A tryptophan stands out at this site, its broad ring carried on a loop near the end of the target chain. The target is BamD from Gammaproteobacteria, part of the machinery that assembles outer membrane proteins.

Here is the target: MPSFFHKLAFILCLSLFIQACSMFNKETKEDEYVGWTVEQFITASKQDLEDEKYKKAIVLLEQLDSRYPFGEHSAQTQLDLTYAYYKNGDAEAALASADRFIKTHPRNPDIDYAYYLKALVNFNRELGFFERFVPSDTTQRDTLFTQTSYLNFEELLRRFPNSQYVPDVKQRMIYLKNALARHELHIARFYMDREAYVAAANRSNYILQHYQGTPAVPYALEIQIKAYKILALQGLVDDSTEVYNYNYPDGPVLPEADSSDVVVVPFIWSLFAFDK

Here is the starting minibinder: MKPTKEEVIESFKMQPPEHREILKNNKMVEQFLGNGIILYVTKKGIYFQKNEEYYFGKDEEEALEILKKLL

The two are predicted to dock like this:
């Protein structure tokens, strides 16, 4: 019995020792970038980004930033990290990386790109990665990311009115404004359904004041006119009807999809492009 | 990052089966395609919004020709 116990104890000790050596080998192998230059990291990470291998690019760019934290490459490394995190769907890392770049490189000529990526992260969070493939009823969702993205793009326009990104930013802001206005229209319809006609008219007026040019406007006017009629406010009925007939003589351009809901449904192409 | 014209066209051409179910429920599909184009799929047909203007195609073939002109 003692010899068996000695052999078992020896085997157990040996296995623990082997496992410790394996852990050392892992750490040594994970440091496989020993002797890599800045240029090797840049070249390899650029190739991985071009091949859309964002997880691999992140590893190389993080290693570059850790091993060579200072130098002419530092700003570009941080921008490339921000982009790679964004394309990899790592929204929190992308936002943190963009904010770090803005704080540490405020005079960099590519600062507008950092603001642009930050806004795009929130733009795509509004859509959700999986929601790009599956229809969802956005009228019941939190508008937090929609509002945040709109404010981020608005800040970019204000700070960088001559940025190369301005045309795309304006186009995305039209989409976000349409989505925000649709949310407000849903609230106004909810008040109409609850027979809260003063609240419905006030919410409709808010749409008219803040969401001009959106598809929601003619429908907000229709709600407002209906609410004023029920309230027996004929002067307001006449005023609102005049505005409606002047601006929409042929009615709304887009058809009414249903009596209660409008659904925003993303297509697959956000997966492929992720707003290249 | 701005998608290429070809990427926007491919985004339009691939329609998931979910859109037919949405239209059965009397709803409208809305999607940002990129390059300033917002897609609306309705029971009446397909609309594009570019800036403040709307363009209508009665079916996918007509809408695709319109999309190519807008890009």
């Amino acid at each position: 019995m003692p010899s068996f116990f000695h052999k078992l104890a020896f085997i157990l000790c040996l296995s623990l020792f082997i496992q410790a050596c394996s852990m050392f080998n892992k750490e040594t192998k994970e440091d496989e970038y020993v002797g890599w230059t800045v240029e090797q990291f840049i070249t390899a990470s650029k190739q991985d980004l071009e091949d859309e291998k964002y997880k691999k690019a992140i590893v190389l760019l993080e290693q570059l930033d850790s091993r060579y934290p200072f130098g002419e490459h530092s700003a570009q490394t941080q921008l490339d990290l921000t982009y790679a995190y964004y394309k990899n769907g790592d929204a929190e890392a992308a936002l943190a990386s963009a904010d770090r770049f803005i704080k540490t490189h405020p005079r960099n000529p590519d600062i507008d790109y950092a603001y642009y990526l930050k806004a795009l992260v929130n733009f795509n969070r509004e859509l959700g990665f999986f929601e790009r493939f599956v229809p969802s009823d956005t009228t019941q969702r939190d508008t937090l990311f929609t509002q945040t993205s709109y404010l981020n793009f608005e800040e970019l326009l204000r700070r960088f009115p001559n940025s190369q990104y301005v045309p795309d930013v304006k186009q995305r802001m039209i989409y976000l404004k349409n989505a925000l206005a649709r949310h407000e229209l849903h609230i106004a319809r909810f008040y109409m359904d609850r027979e809260a006609y003063v609240a419905a008219a006030n919410r409709s007026n808010y749409i008219l004041q803040h969401y001009q040019g959106t598809p929601a406007v003619p429908y907000a006017l229709e709600i407002q006119i209906k609410a004023y009629k029920i309230l027996a406010l004929q002067g307001l009925v006449d005023d609102s009807t005049e505005v409606y007939n002047y601006n929409y003589p042929d009615g709304p351009v887009l058809p009414e999809a249903d009596s209660s809901d409008v659904v925003v449904v993303p297509f697959i192409w956000s997966l492929f492009a992720f707003d290249k | 990052m701005k998608p290429t014209k070809e990427e926007v066209i491919e985004s339009f051409k691939m329609q998931p089966p979910e859109h037919r179910e949405i239209l059965k429920n009397n709803k409208m599909v809305e999607q940002f395609l990129g390059n300033g184009i917002i897609l609306y799929v309705t029971k009446k047909g397909i609309y594009f919004q570019k800036n403040e203007e709307y363009y209508f195609g009665k079916d996918e073939e007509e809408a695709l020709e319109i999309l190519k002109k807008l890009l």

Every structure and every effect on binding described here is computed, and none is measured in a laboratory. The binder has 71 residues, so higher numbers belong to the target, and lower ones to the binder unless I say otherwise.

That tryptophan is W269, and the binder's first helix rests against it. The binder's first strand runs beside the target's strand at V262 to V265, while its sheet meets a helix bearing Y175, N178 and R182. The starting design is our first running best.

How would V8I+E30Q change the interaction with the target? V8, in the first helix, has no lasting contact, while E30, in the first strand, lies against Y175, forms a salt bridge with R182 and bonds to the backbone of V265. The prediction is that it would weaken it. I8 finds no partner, and Q30 keeps Y175 and the backbone pairing but loses the salt bridge. The missing charge is the likely cost.

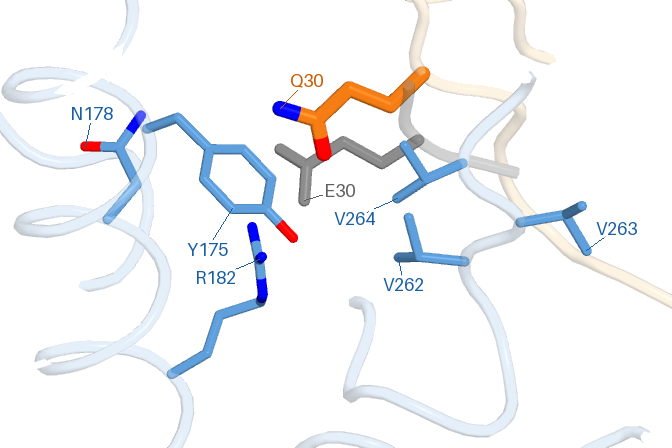
E30Q near Y175, R182 and V263, with the old side chain gray, the new one orange and target residues blue. Throughout, dashed lines are the polar contacts of just the one model drawn; the text follows the consensus of the predictions, so the two can differ.

Should we expect H19L+F32Y to leave binding intact, or change it? H19, in the first helix, grazes V265, and F32, in the first strand, nestles among F123, R172 and Y175. Expect a change for the better, making this the running best. L19 has no steady partner, Y32 keeps the same neighbours, and K27 gains a backbone hydrogen bond with D261. Tyrosine preserves the aromatic fit, but neither mutation can be credited alone.

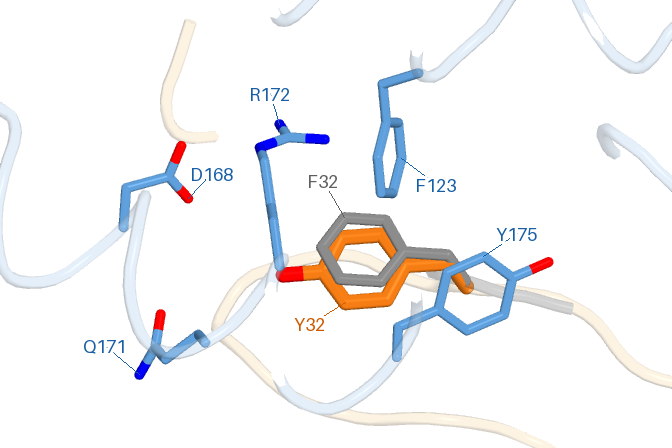
F32Y among F123, R172 and Y175.

Would you keep E10P+F12W or drop it? Both positions lie in the first helix, without regular target contact. Drop it, since predicted binding suffers. P10 meets F267 and W12 brushes P266 and W269, but the binder shifts and M28 leaves A257. Proline may distort the helix, or the larger ring may crowd it.

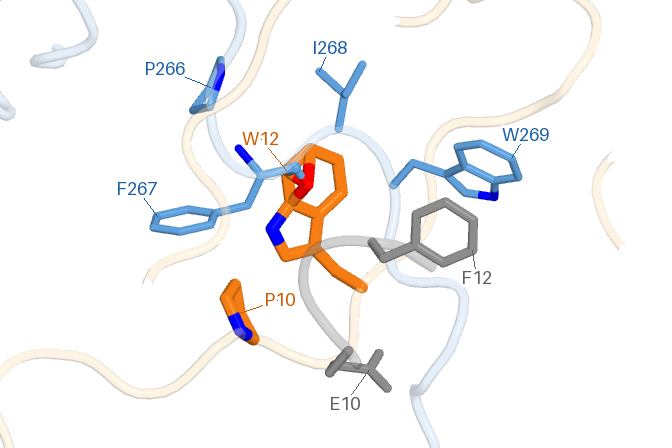
E10P+F12W near F267 and W269, with the old binder laid onto the new pose.

Does M14F+Q15H disrupt association with the target? In the first helix, M14 now touches I268, and Q15 has no settled partner. No, predicted association is about the same, and the running best stays. F14 only skims W269, while H15 leans on it and hydrogen bonds to the backbone of I268. Gains and losses may cancel.

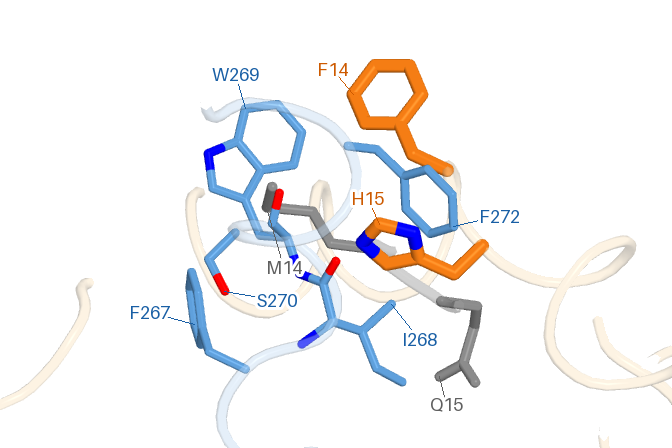
M14F+Q15H beside I268 and W269.

How would M14F+Q15N change the interaction, starting again from M14 on I268 and a free Q15? By prediction, it likely wouldn't change it, so we carry neither forward. F14 again skims W269, and N15 holds nothing. The binder moves, bringing Q31 and L39 to W269, which suggests this loop can be met in more than one way.

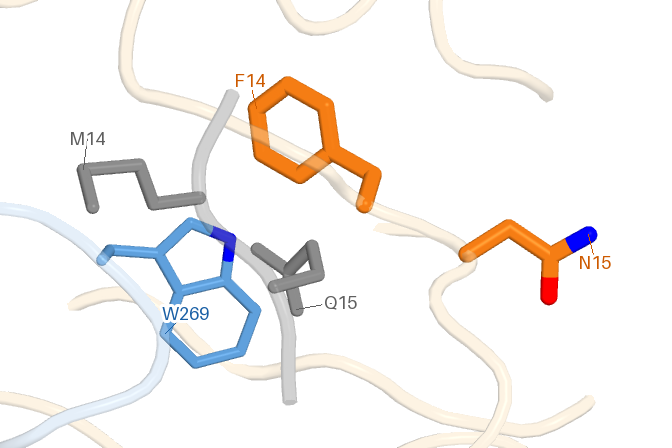
M14F+Q15N near W269, with the old binder laid onto the new pose.

Should we expect M1S+M14F to preserve binding, or alter it? M1, at the binder's tip, rests on Y83 and Y113, and M14 on I268. The model has it changing for the worse. S1 just reaches the target's E52, F14 has no stable contact, and the shifted binder loses the K27 backbone bond to D261. Since F14 was tolerated in other pairings, suspicion falls on removing the long, greasy M1 side chain.

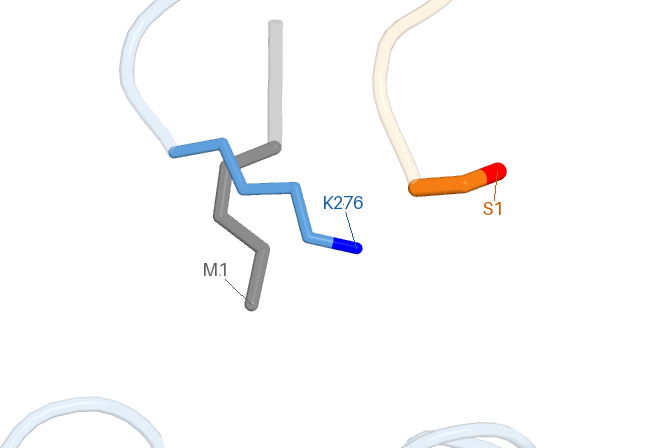
M1S shown with K276.

Would you keep or drop E30R+Q49M? E30 holds Y175, R182 and the target's strand, and Q49, in the third strand, hydrogen bonds to N178. Drop it, because computed binding falls. In a shifted pose, R30 retains Y175 and finds a salt bridge with E126, but loses R182 and the backbone pairing. M49 hardly reaches N178. Arginine probably repels R182, and methionine is a poor hydrogen bond partner, so both may contribute.

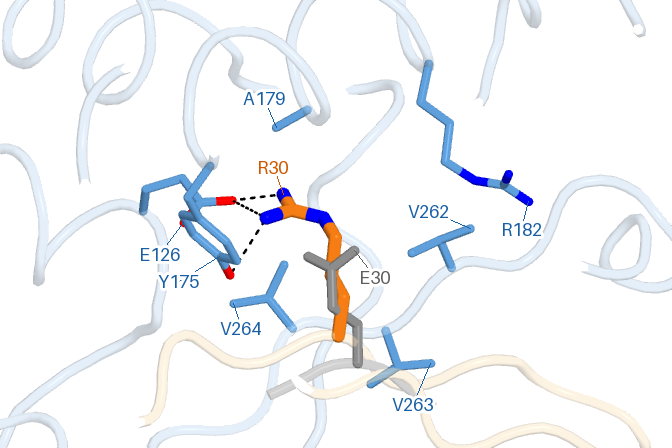
E30R near E126, Y175 and R182.

Does V8I+Q49E disrupt association? V8 still has no regular partner, and Q49 bonds to N178. No, the model says association is promoted, and this becomes the running best. I8 makes no steady contact, E49 keeps the bond to N178, and S11 settles against F267. Glutamate has glutamine's reach and may accept that bond more strongly, though the gain could also come from I8.

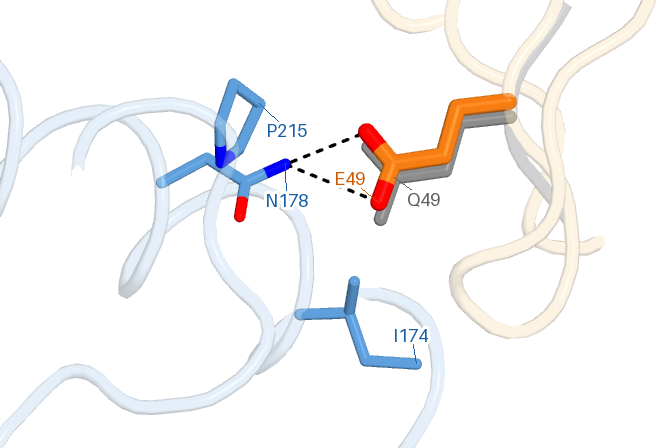
Q49E beside I174, N178 and P215.

How would E49D+E52Q change the interaction? E49 bonds to N178, and the binder's E52, in a loop, touches G213. We would expect it to weaken it. D49 loses N178, its backbone bonding to Q171 instead, while Q52 moves to I174 and S11 leaves F267. Aspartate may be too short for N178, although the charge lost at position 52 could matter too.

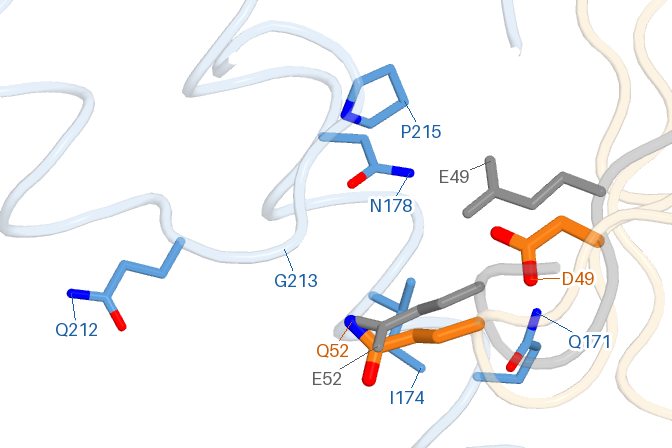
E49D+E52Q near Q171, I174, N178 and G213.

Should we expect P16M+E18Y to leave binding as it is? Neither of these residues in the first helix has a lasting target contact. Expect a change for the better, and both mutations join the running best. M16 has no steady partner and Y18 only grazes V265, so the contacts do not explain the gain. Replacing proline might alter how the helix sits.

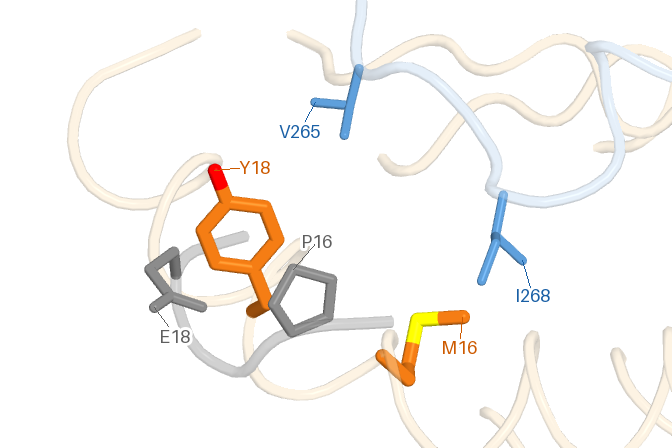
P16M+E18Y near V265 and I268.

Would you keep Q15I+E30P? Q15 now lies against F267, while E30 touches Y175 and V262, pairs with the backbone of V263 and V265, and bridges to R182. Drop it, as predicted binding suffers badly. The model cannot place this binder reliably, so there are no new contacts to read. Proline lacks both the charge and a backbone NH for strand pairing, a plausible cause, though I15 may share the blame.

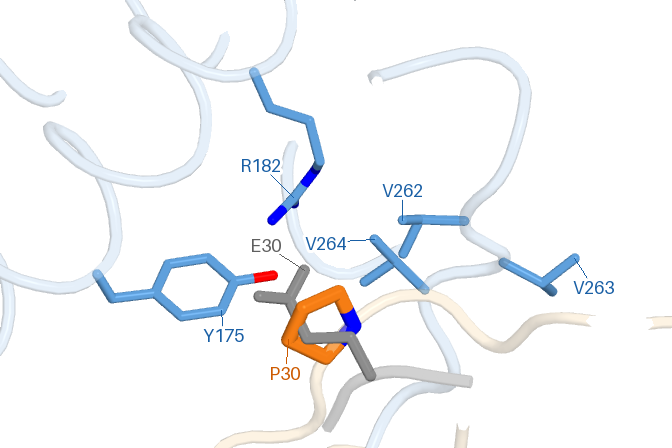
E30P near Y175, R182 and V263, with the variant laid onto the earlier design's pose.

Does E30G+Y40M disrupt association? E30 ties R182 and the target's strand to the binder, and Y40, in the second strand, bonds to N178 and rests on L254. Yes, predicted association is severely disrupted, and again no trustworthy placement emerges. Glycine removes the carboxylate and may loosen the strand, while methionine lacks tyrosine's ring and hydroxyl. Either loss could be responsible.

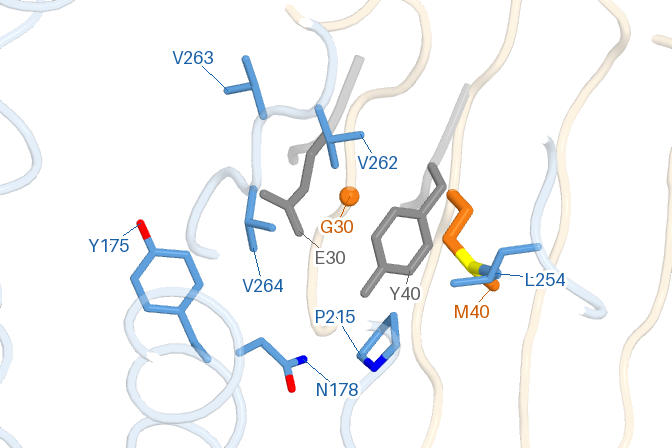
E30G+Y40M near Y175, N178 and L254.

How would S11I+Q15I change the interaction? Both residues touch F267, and S11 also hydrogen bonds to W269. In the model, it would weaken it greatly. The binder shifts, with I11 meeting L271 and F272, I15 meeting I268 and F272, and both P3 and E7 losing W269. The new hydrophobic contacts apparently cannot replace the hold on the tryptophan, which may need a small polar residue at position 11.

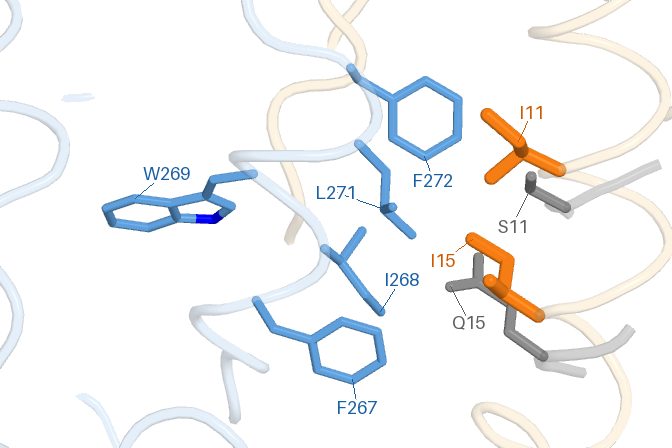
S11I+Q15I beside F267, I268, W269, L271 and F272.

Should we expect P3K+E30P to leave binding intact, or change it? P3, in the opening loop, sits against W269 and F272, and E30 has its salt bridge and strand pairing. Expect a large change for the worse. The pose moves, K3 merely brushes F274 and D275, and E7 loses W269. P30 touches R182 but makes neither the salt bridge nor the backbone bonds. Both regions probably suffer.

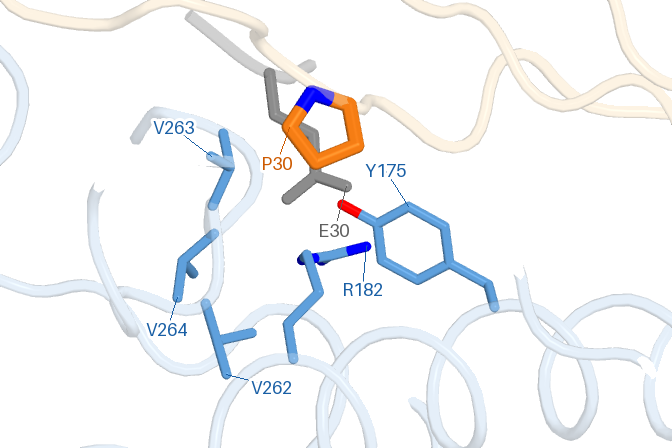
E30P near Y175, R182 and V263.

Would you keep P3K+N26Y or drop it? P3 contacts W269 and F272, and N26, in the loop before the first strand, touches V263. Drop it, for predicted binding falls sharply. Y26 still touches V263 and K3 still reaches W269, but position 3 loses F272, and E7 and I8 lose W269. E7 lets go in both K3 variants, hinting that proline helps seat this end, although Y26 is not cleared.

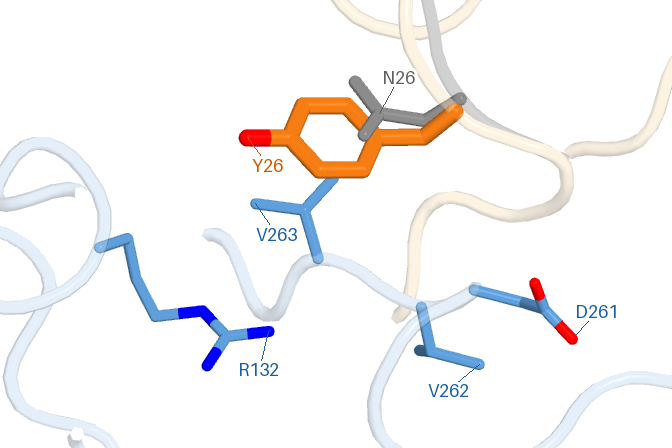
N26Y near D261, V262 and V263.

Does Q15N+M28W disrupt association? Q15 rests on F267, while M28, in the first strand, touches A257 and V262 and pairs with the backbone of D261 and V263. Yes, computed association is strongly disrupted. N15 scarcely reaches F267 and I268. W28 adds L254 and P255 but loses the D261 bond, and the E7 and I8 hold on W269 loosens. The ring may be too bulky here, or the shorter N15, tolerated earlier, may matter now that this position faces F267.

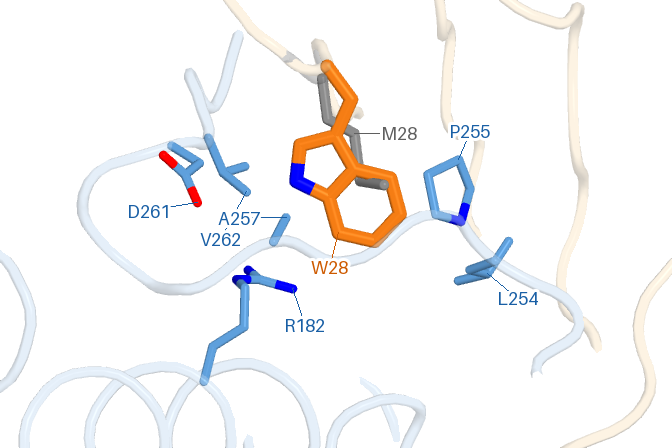
M28W among L254, P255, A257 and V262.

The overall best comes from the tenth trial and carries V8I+P16M+E18Y+H19L+F32Y+Q49E. Its predicted binding is far better than the start's, and its interface is modelled with confidence.

Here is its sequence: MKPTKEEIIESFKMQMPYLREILKNNKMVEQYLGNGIILYVTKKGIYFEKNEEYYFGKDEEEALEILKKLL

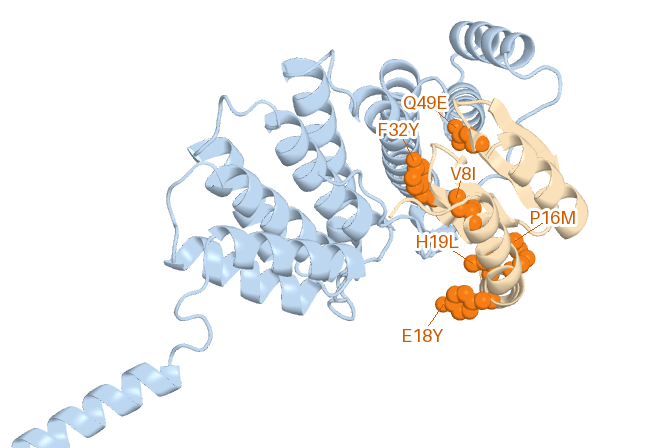
The whole final complex, with the target pale blue, the binder pale orange and side chains that differ from the start as orange spheres.

So what does this target want? The predictions favor a binder whose residues 27 to 31 pair along the backbone from D261 to P266, with glutamate at position 30 facing R182. Every variant replacing that glutamate fares worse, although each carries a second mutation. Along the target's helices, they favor an aromatic ring at 32 among F123, L127, R172 and Y175, with Y40 and a long polar residue at 49, such as glutamate, bonding to N178. Y47 and Y54 cover V253 and L254, though neither is varied here.

Around F267, W269 and F272, the favored arrangement has compact P3, the backbone of E7, hydrophobic I8, small polar S11 and the longer Q15. The predictions argue against proline or glycine at 30, lysine at 3, a shortened side chain at 49, and extra hydrophobic bulk at 11 or 28. New contacts alone are a poor guide, since several variants gain them while losing the strand pairing or their hold on the tryptophan.